A lone tryptophan, with a leucine, a phenylalanine and several charged residues for company, marked the binding site on the FF domain of the Caenorhabditis elegans WW domain-containing protein ZK1098.1. The binder was a helical minibinder of 91 residues.

Target sequence: RDKEKKEEDRKRDIAAFSHVLQSMEQITYKTTWAQAQRILYENPQFAERKDLHFMDKEDALTVFEDHIKQ

Starting binder sequence: SELERRAALQRLRVARAKVQMESLQDQIEQLRKEIKQGGGGGNEKEKEKSIKEKKKQIKEKKARLKKLKKVLPILQAELAEAEAAVAAAAQ

Here is the predicted structure of the unmutated complex.
């Protein structure tokens, strides 16, 4: 039960983070992870999403990497 | 450009290694705090088993951290080469 809820939360966080990145024109393939984090903390849409702040950092980096490759 | 893409990928490899090292350090610290609090479980035998398992996890995570400490400078050198190539092409 708890494992299924945690996995659903992980998948939801991944999809939500990907959506936030897609809405941000400032993030391009030239943007570093450090620059992206700074831009994200200044963005109200991310700053309001506490669930994304506690997201697994390796998952977040993977989502960012996939976004940059597009 | 292809050079810029390679540099961007190397920057991600360095970032991932750093994130993994930070996570391992945090996990080791959390396990140490749990051991100081007596581990888990109710009776003495369950507490001893819990502490032994946490110490095993710390040892395993320290080994992984040691490997990442060796890999990180290699990745940073590869990044420096990729960035130098981008700078050279820009001139």
């Amino acid at each position: 039960r708890d494992k299924e809820k945690k996995e659903e939360d992980r998948k939801r966080d991944i999809a939500a983070f990907s959506h936030v990145l897609q809405s941000m024109e400032q993030i391009t393939y030239k943007t570093t992870w450090a620059q992206a984090q700074r831009i994200l903390y200044e963005n109200p849409q991310f700053a309001e999403r506490k669930d994304l702040h506690f997201m697994d950092k390796e998952d977040a980096l993977t989502v960012f990497e996939d976004h940059i490759k597009q | 450009s292809e050079l810029e893409r390679r540099a961007a990928l190397q920057r991600l490899r360095v970032a991932r290694a750093k994130v993994q090292m930070e996570s391992l350090q945090d996990q080791i610290e959390q396990l140490r705090k749990e051991i100081k609090q007596g581990g888990g479980g109710g009776n003495e035998k369950e507490k001893e088993k819990s502490i032994k398992e946490k110490k095993k996890q710390i040892k395993e995570k320290k080994a992984r951290l040691k490997k990442l400490k060796k890999v990180l400078p290699i990745l940073q050198a590869e990044l420096a080469e990729a960035e130098a190539a981008v700078a050279a092409a820009a001139q």

All structures were computed rather than measured, and every verdict on binding was a prediction drawn from a modelled interface. Each round altered the incumbent, meaning the best design so far. The first incumbent, the starting design, could not be placed reliably on the target.

Round 1 made Q20M/L65I/E81A, and predicted binding was weaker. Binder position 20 lay in helix 1, where a polar amide gave way to hydrophobic methionine, and the other two positions lay in helix 2. Neither design had a dependable placement, so contacts could not explain the result, and no single substitution could be blamed. The starting design stayed.

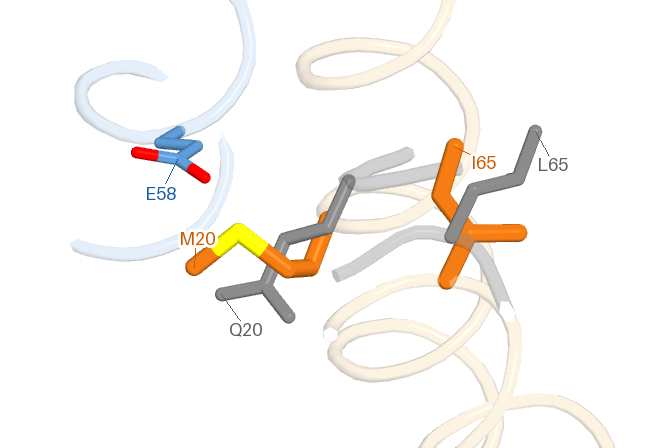
Q20M and L65I are shown with target E58, with old side chains in gray, new ones in orange and target residues in blue. The close-ups each come from a single predicted structure, whose polar contacts are dashed; only those that persist from model to model count as bonds in the text.

In round 2, K18A was predicted to be tolerated, with about the same binding. It replaced a long, positively charged side chain on helix 1 with a methyl group. The binder still had no well-defined position on the target, and the substitution was not kept.

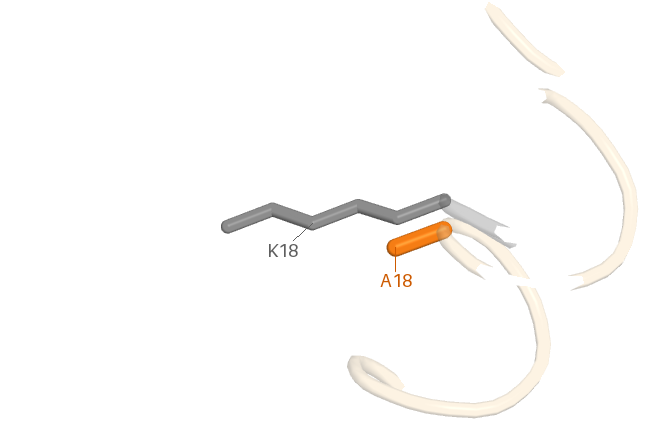
K18A is shown with no target residue close enough to be drawn.

Round 3 introduced R5H/Q20S, and the modelled interface improved. The binder now took up a credible position, with helix 1 against the target. Its H5 rested on target Y29, a loop residue, while S20 formed a hydrogen bond to target E58.

Both contacts made chemical sense: a histidine ring offers a flat surface to tyrosine, and a serine hydroxyl can donate a hydrogen bond to a carboxylate while taking up little room. Since the substitutions arrived together, the gain could not be assigned to either. Both entered the new incumbent.

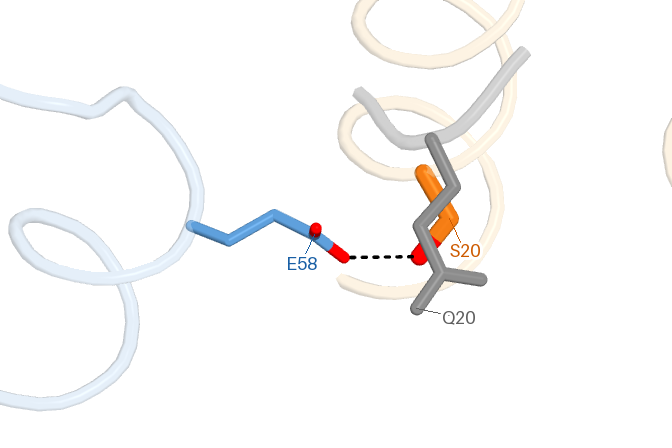
Q20S is shown with target E58.

Round 4 tried E81A alone, which left predicted binding essentially unchanged. Neither glutamate nor alanine at this helix 2 position kept up a contact with the target. Elsewhere, binder E22 came to lie against target K57, while binder D26 lost its salt bridge to that lysine. These shifts apparently cancelled or mattered little, and the incumbent stood.

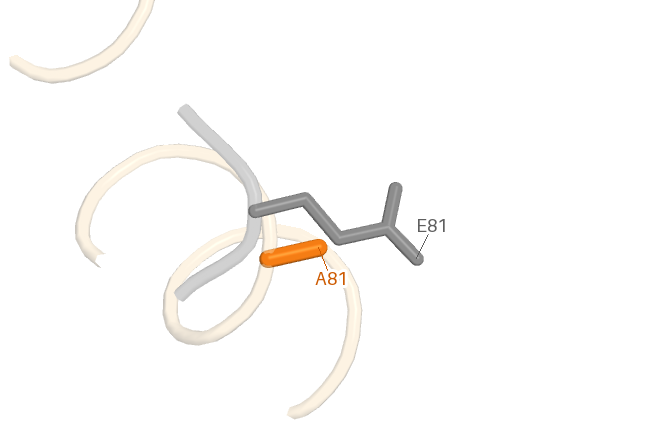
E81A is shown, with the target too distant to appear.

The round 5 pair, L12H/A15V, was predicted to weaken binding. In the incumbent, L12 on helix 1 nestled against target F64, E65 and I68. Histidine kept contact with E65 and hydrogen-bonded to it, but gave up the two hydrophobic partners. One turn along, binder A15 had touched target W33, and valine reached both W33 and L61.

The variant also gained a salt bridge from binder R16 to target E58, and hydrogen bonds from binder S23 and Q27 to target D56. One reading was that the added polar contacts could not repay the lost burial of leucine, though the β-branched valine, less suited to a helix than alanine, may also have carried a cost. The pair was discarded.

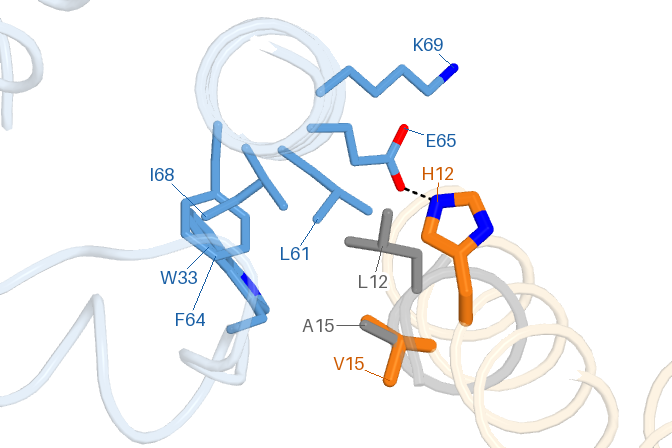
L12H/A15V is shown with target W33, L61, F64, E65, I68 and K69.

Round 6 made R16K, which was predicted to be damaging. From helix 1, the arginine had hydrogen-bonded to the backbone of target E58 and to T62, lain against L61 and formed a salt bridge with E65. With lysine there, the binder could no longer be placed with confidence.

Because the charge was preserved, the likely cause was geometry. The flat guanidinium group of arginine donates hydrogen bonds across a broad front, which the single amino group of the shorter lysine cannot reproduce. R16 was retained.

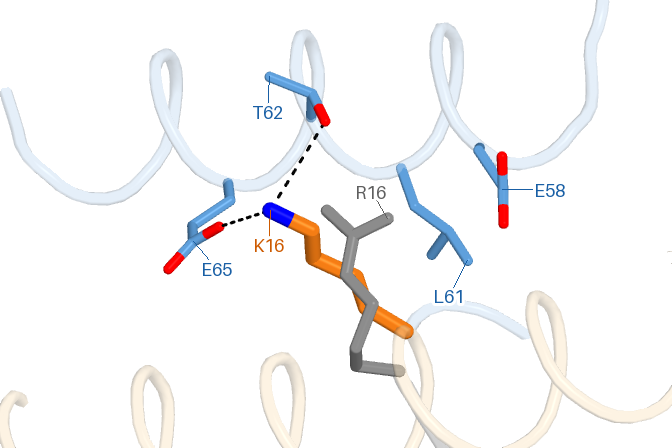
R16K is shown with target E58, L61, T62 and E65.

In round 7, L9D was predicted to strengthen binding. This helix 1 position only grazed target K69, both before and after, so direct contacts did not account for the gain. Possibly a negative charge near the lysine suited this edge of the site better than a poorly buried leucine. D9 was carried forward alongside H5 and S20.

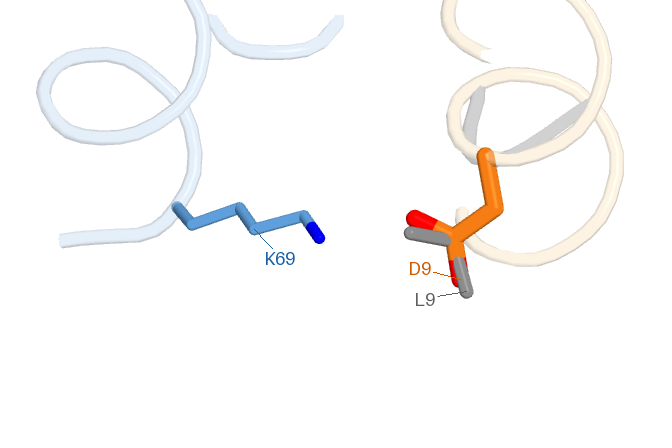
L9D is shown with target K69.

Round 8 reversed a charge with K49E, and the modelled interface was about as good as before. The position, on helix 2, had no lasting target contact in either form. Elsewhere, binder R16 settled against target T62, and binder D9 gained a salt bridge with target K69 but also approached the like charge of target E65. Attraction and repulsion may have offset each other. The incumbent was unchanged.

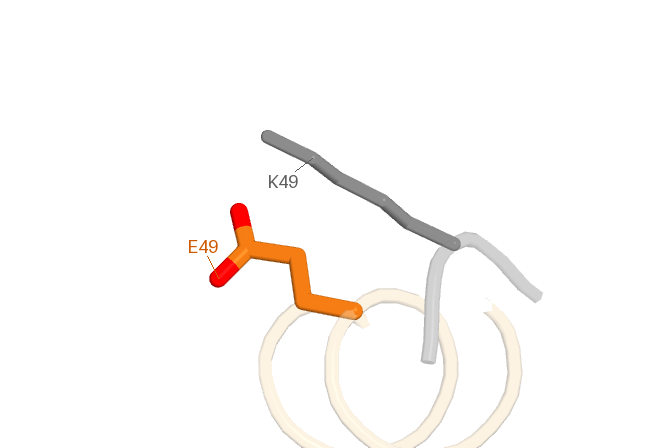
K49E is shown without target residues, none being near enough.

With E22D/S23R in round 9, the modelled interface deteriorated. Both positions lay on helix 1. Binder E22 had formed a salt bridge with target K57, whereas aspartate, one methylene shorter, held no stable contact. Binder S23 had leaned on target E58, and arginine kept that contact while adding salt bridges to target D56 and E58. Binder D26 also lost its bridge to K57.

Leaving K57 without these acidic partners, or confining a flexible arginine, may have cost more than the new bridges supplied. The two effects could not be separated, and neither substitution was kept.

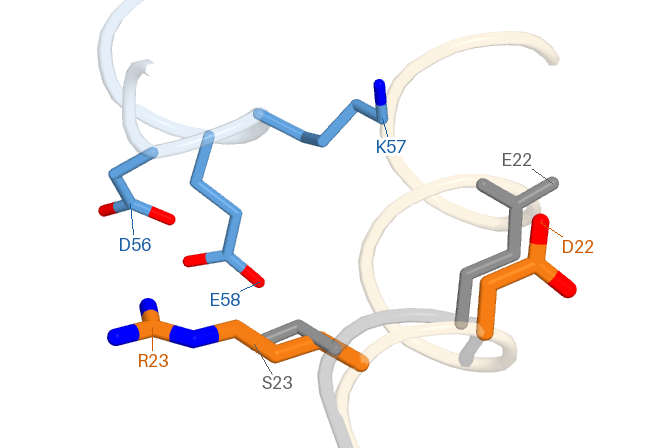
E22D/S23R is shown with target D56, K57 and E58.

Round 10 brought S50D, which was predicted to be neutral. Serine and aspartate alike made no persistent target contact from this part of helix 2, so the added charge presumably had little to act on. The incumbent remained.

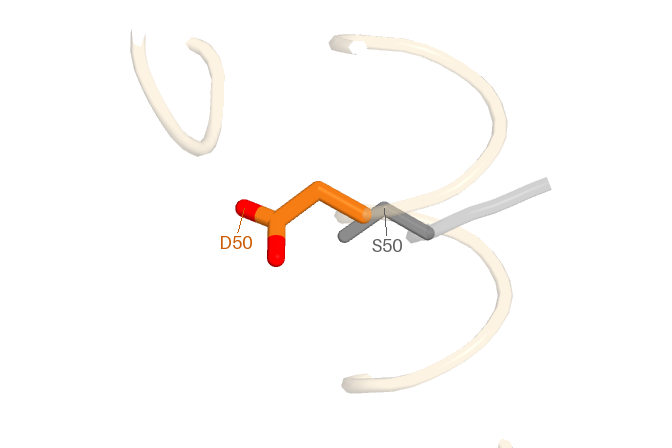
S50D is shown, with no target residue in drawing range.

Round 11 combined L12F/A15L/S23H, and predicted binding was far weaker. In the incumbent, binder L12 fitted against target F64, E65 and I68, binder A15 against W33 and L61, and binder S23 against E58. All three helix 1 side chains grew, and the variant lost any reliable placement.

Crowding was a plausible cause, since a larger hydrophobic group helps only where there is room for it, and leucine needs much more than alanine. No one substitution could be singled out, and all were dropped.

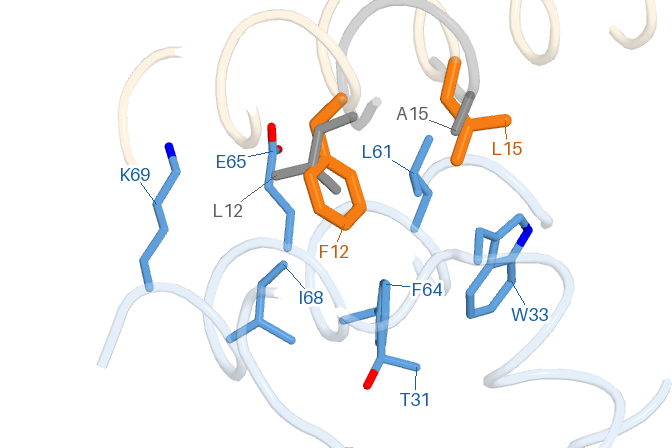
L12F and A15L are shown with target T31, W33, L61, F64, E65, I68 and K69.

In round 12, R16N/S23V was predicted to impair binding severely. The incumbent used R16 to engage target E58, L61, T62 and E65, and S23 to touch E58, but the variant had no trustworthy position on the target. Short, neutral asparagine could hardly span the arginine's partners or replace its salt bridge. Round 6 made position 16 the likelier cause, although the valine may have added to the loss. The incumbent stood.

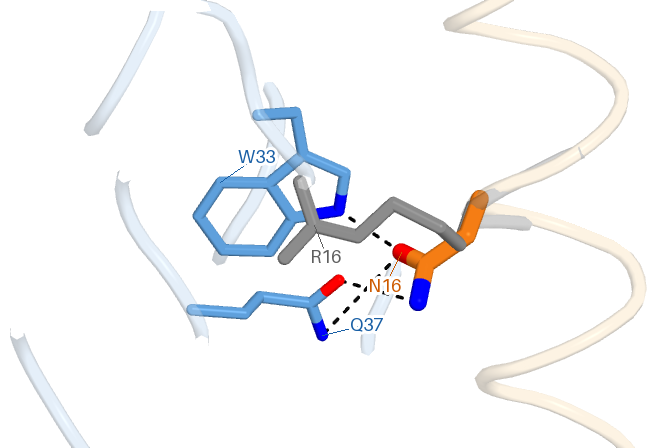
R16N is shown with target W33 and Q37, with the old binder laid onto the new pose.

Round 13 made E29A, and predicted binding stayed about level. This position lay farther along helix 1 and had no regular target partner with either side chain. Elsewhere, binder E4 came against target K30 and binder S23 hydrogen-bonded to target E58, while the bridge from binder D26 to target K57 disappeared. The substitution was not adopted.

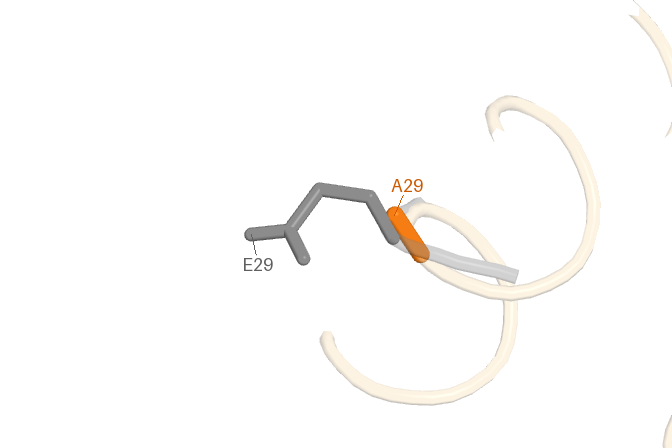
E29A is shown with no target residue nearby to draw.

Round 14 introduced R11H/M21I/E44P, which was predicted to improve binding. On helix 1, R11 had only brushed target K30 and T32, whereas histidine sat against T32, its compact ring perhaps fitting that loop better. Binder positions 21, in helix 1, and 44, in helix 2, made no sustained target contact before or after.

H11 was the most direct explanation, but isoleucine or proline could have acted through the binder's own shape, so the credit belonged to the set. The bridge from binder D26 to target K57 was lost here too, suggesting that it was dispensable. All three substitutions were kept.

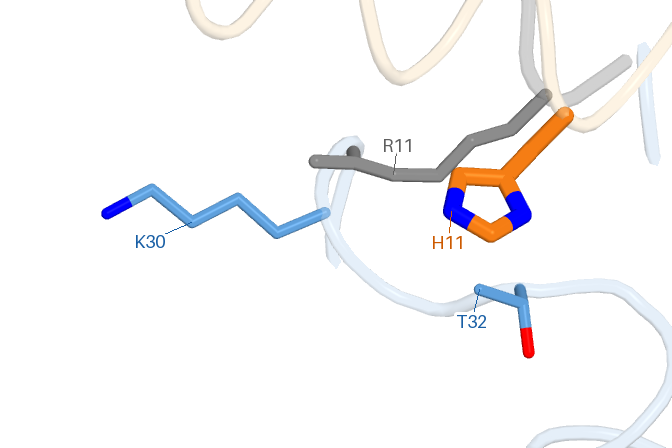
R11H is shown with target K30 and T32.

The best design overall therefore carried R5H/L9D/R11H/Q20S/M21I/E44P. Its predicted binding was far stronger than that of the start, although its interface was modelled with only moderate confidence.

Final binder sequence: SELEHRAADQHLRVARAKVSIESLQDQIEQLRKEIKQGGGGGNPKEKEKSIKEKKKQIKEKKARLKKLKKVLPILQAELAEAEAAVAAAAQ

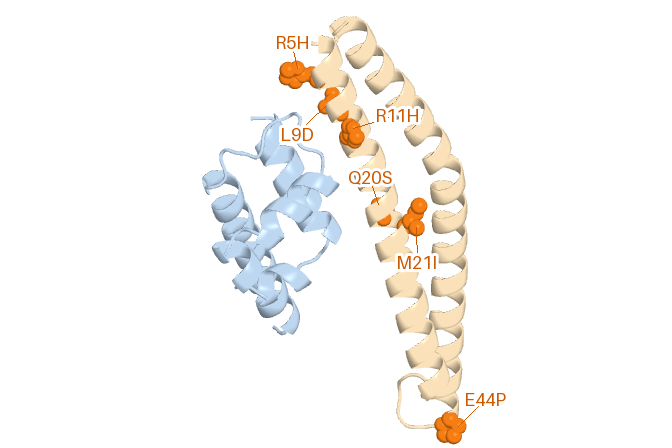
The whole final complex is shown with the target in pale blue, the binder in pale orange and the side chains that differ from the start as orange spheres.

The predictions favored a binder that laid one face of helix 1 across the site. At its centre they favored arginine at position 16, reaching target E58, L61, T62 and E65. Around it sat leucine at 12 against target F64, E65 and I68, and a small alanine at 15 against W33 and L61, although these two were only ever varied together. Binder V19, never varied, covered target K57, E58 and L61.

Toward the edges, the favored designs had polar side chains: serine at 20 to hydrogen-bond with target E58, histidines at 5 and 11 against target Y29 and T32, and aspartate at 9 near target K69. The unchanged binder E4 added a hydrogen bond to Y29 and a salt bridge with K30.

The predictions disfavored replacing binder R16, even with lysine, along with combinations that put a polar or aromatic ring at 12 while enlarging 15, or that shortened E22 while placing arginine at 23. Single charge changes away from the contact face brought no predicted benefit.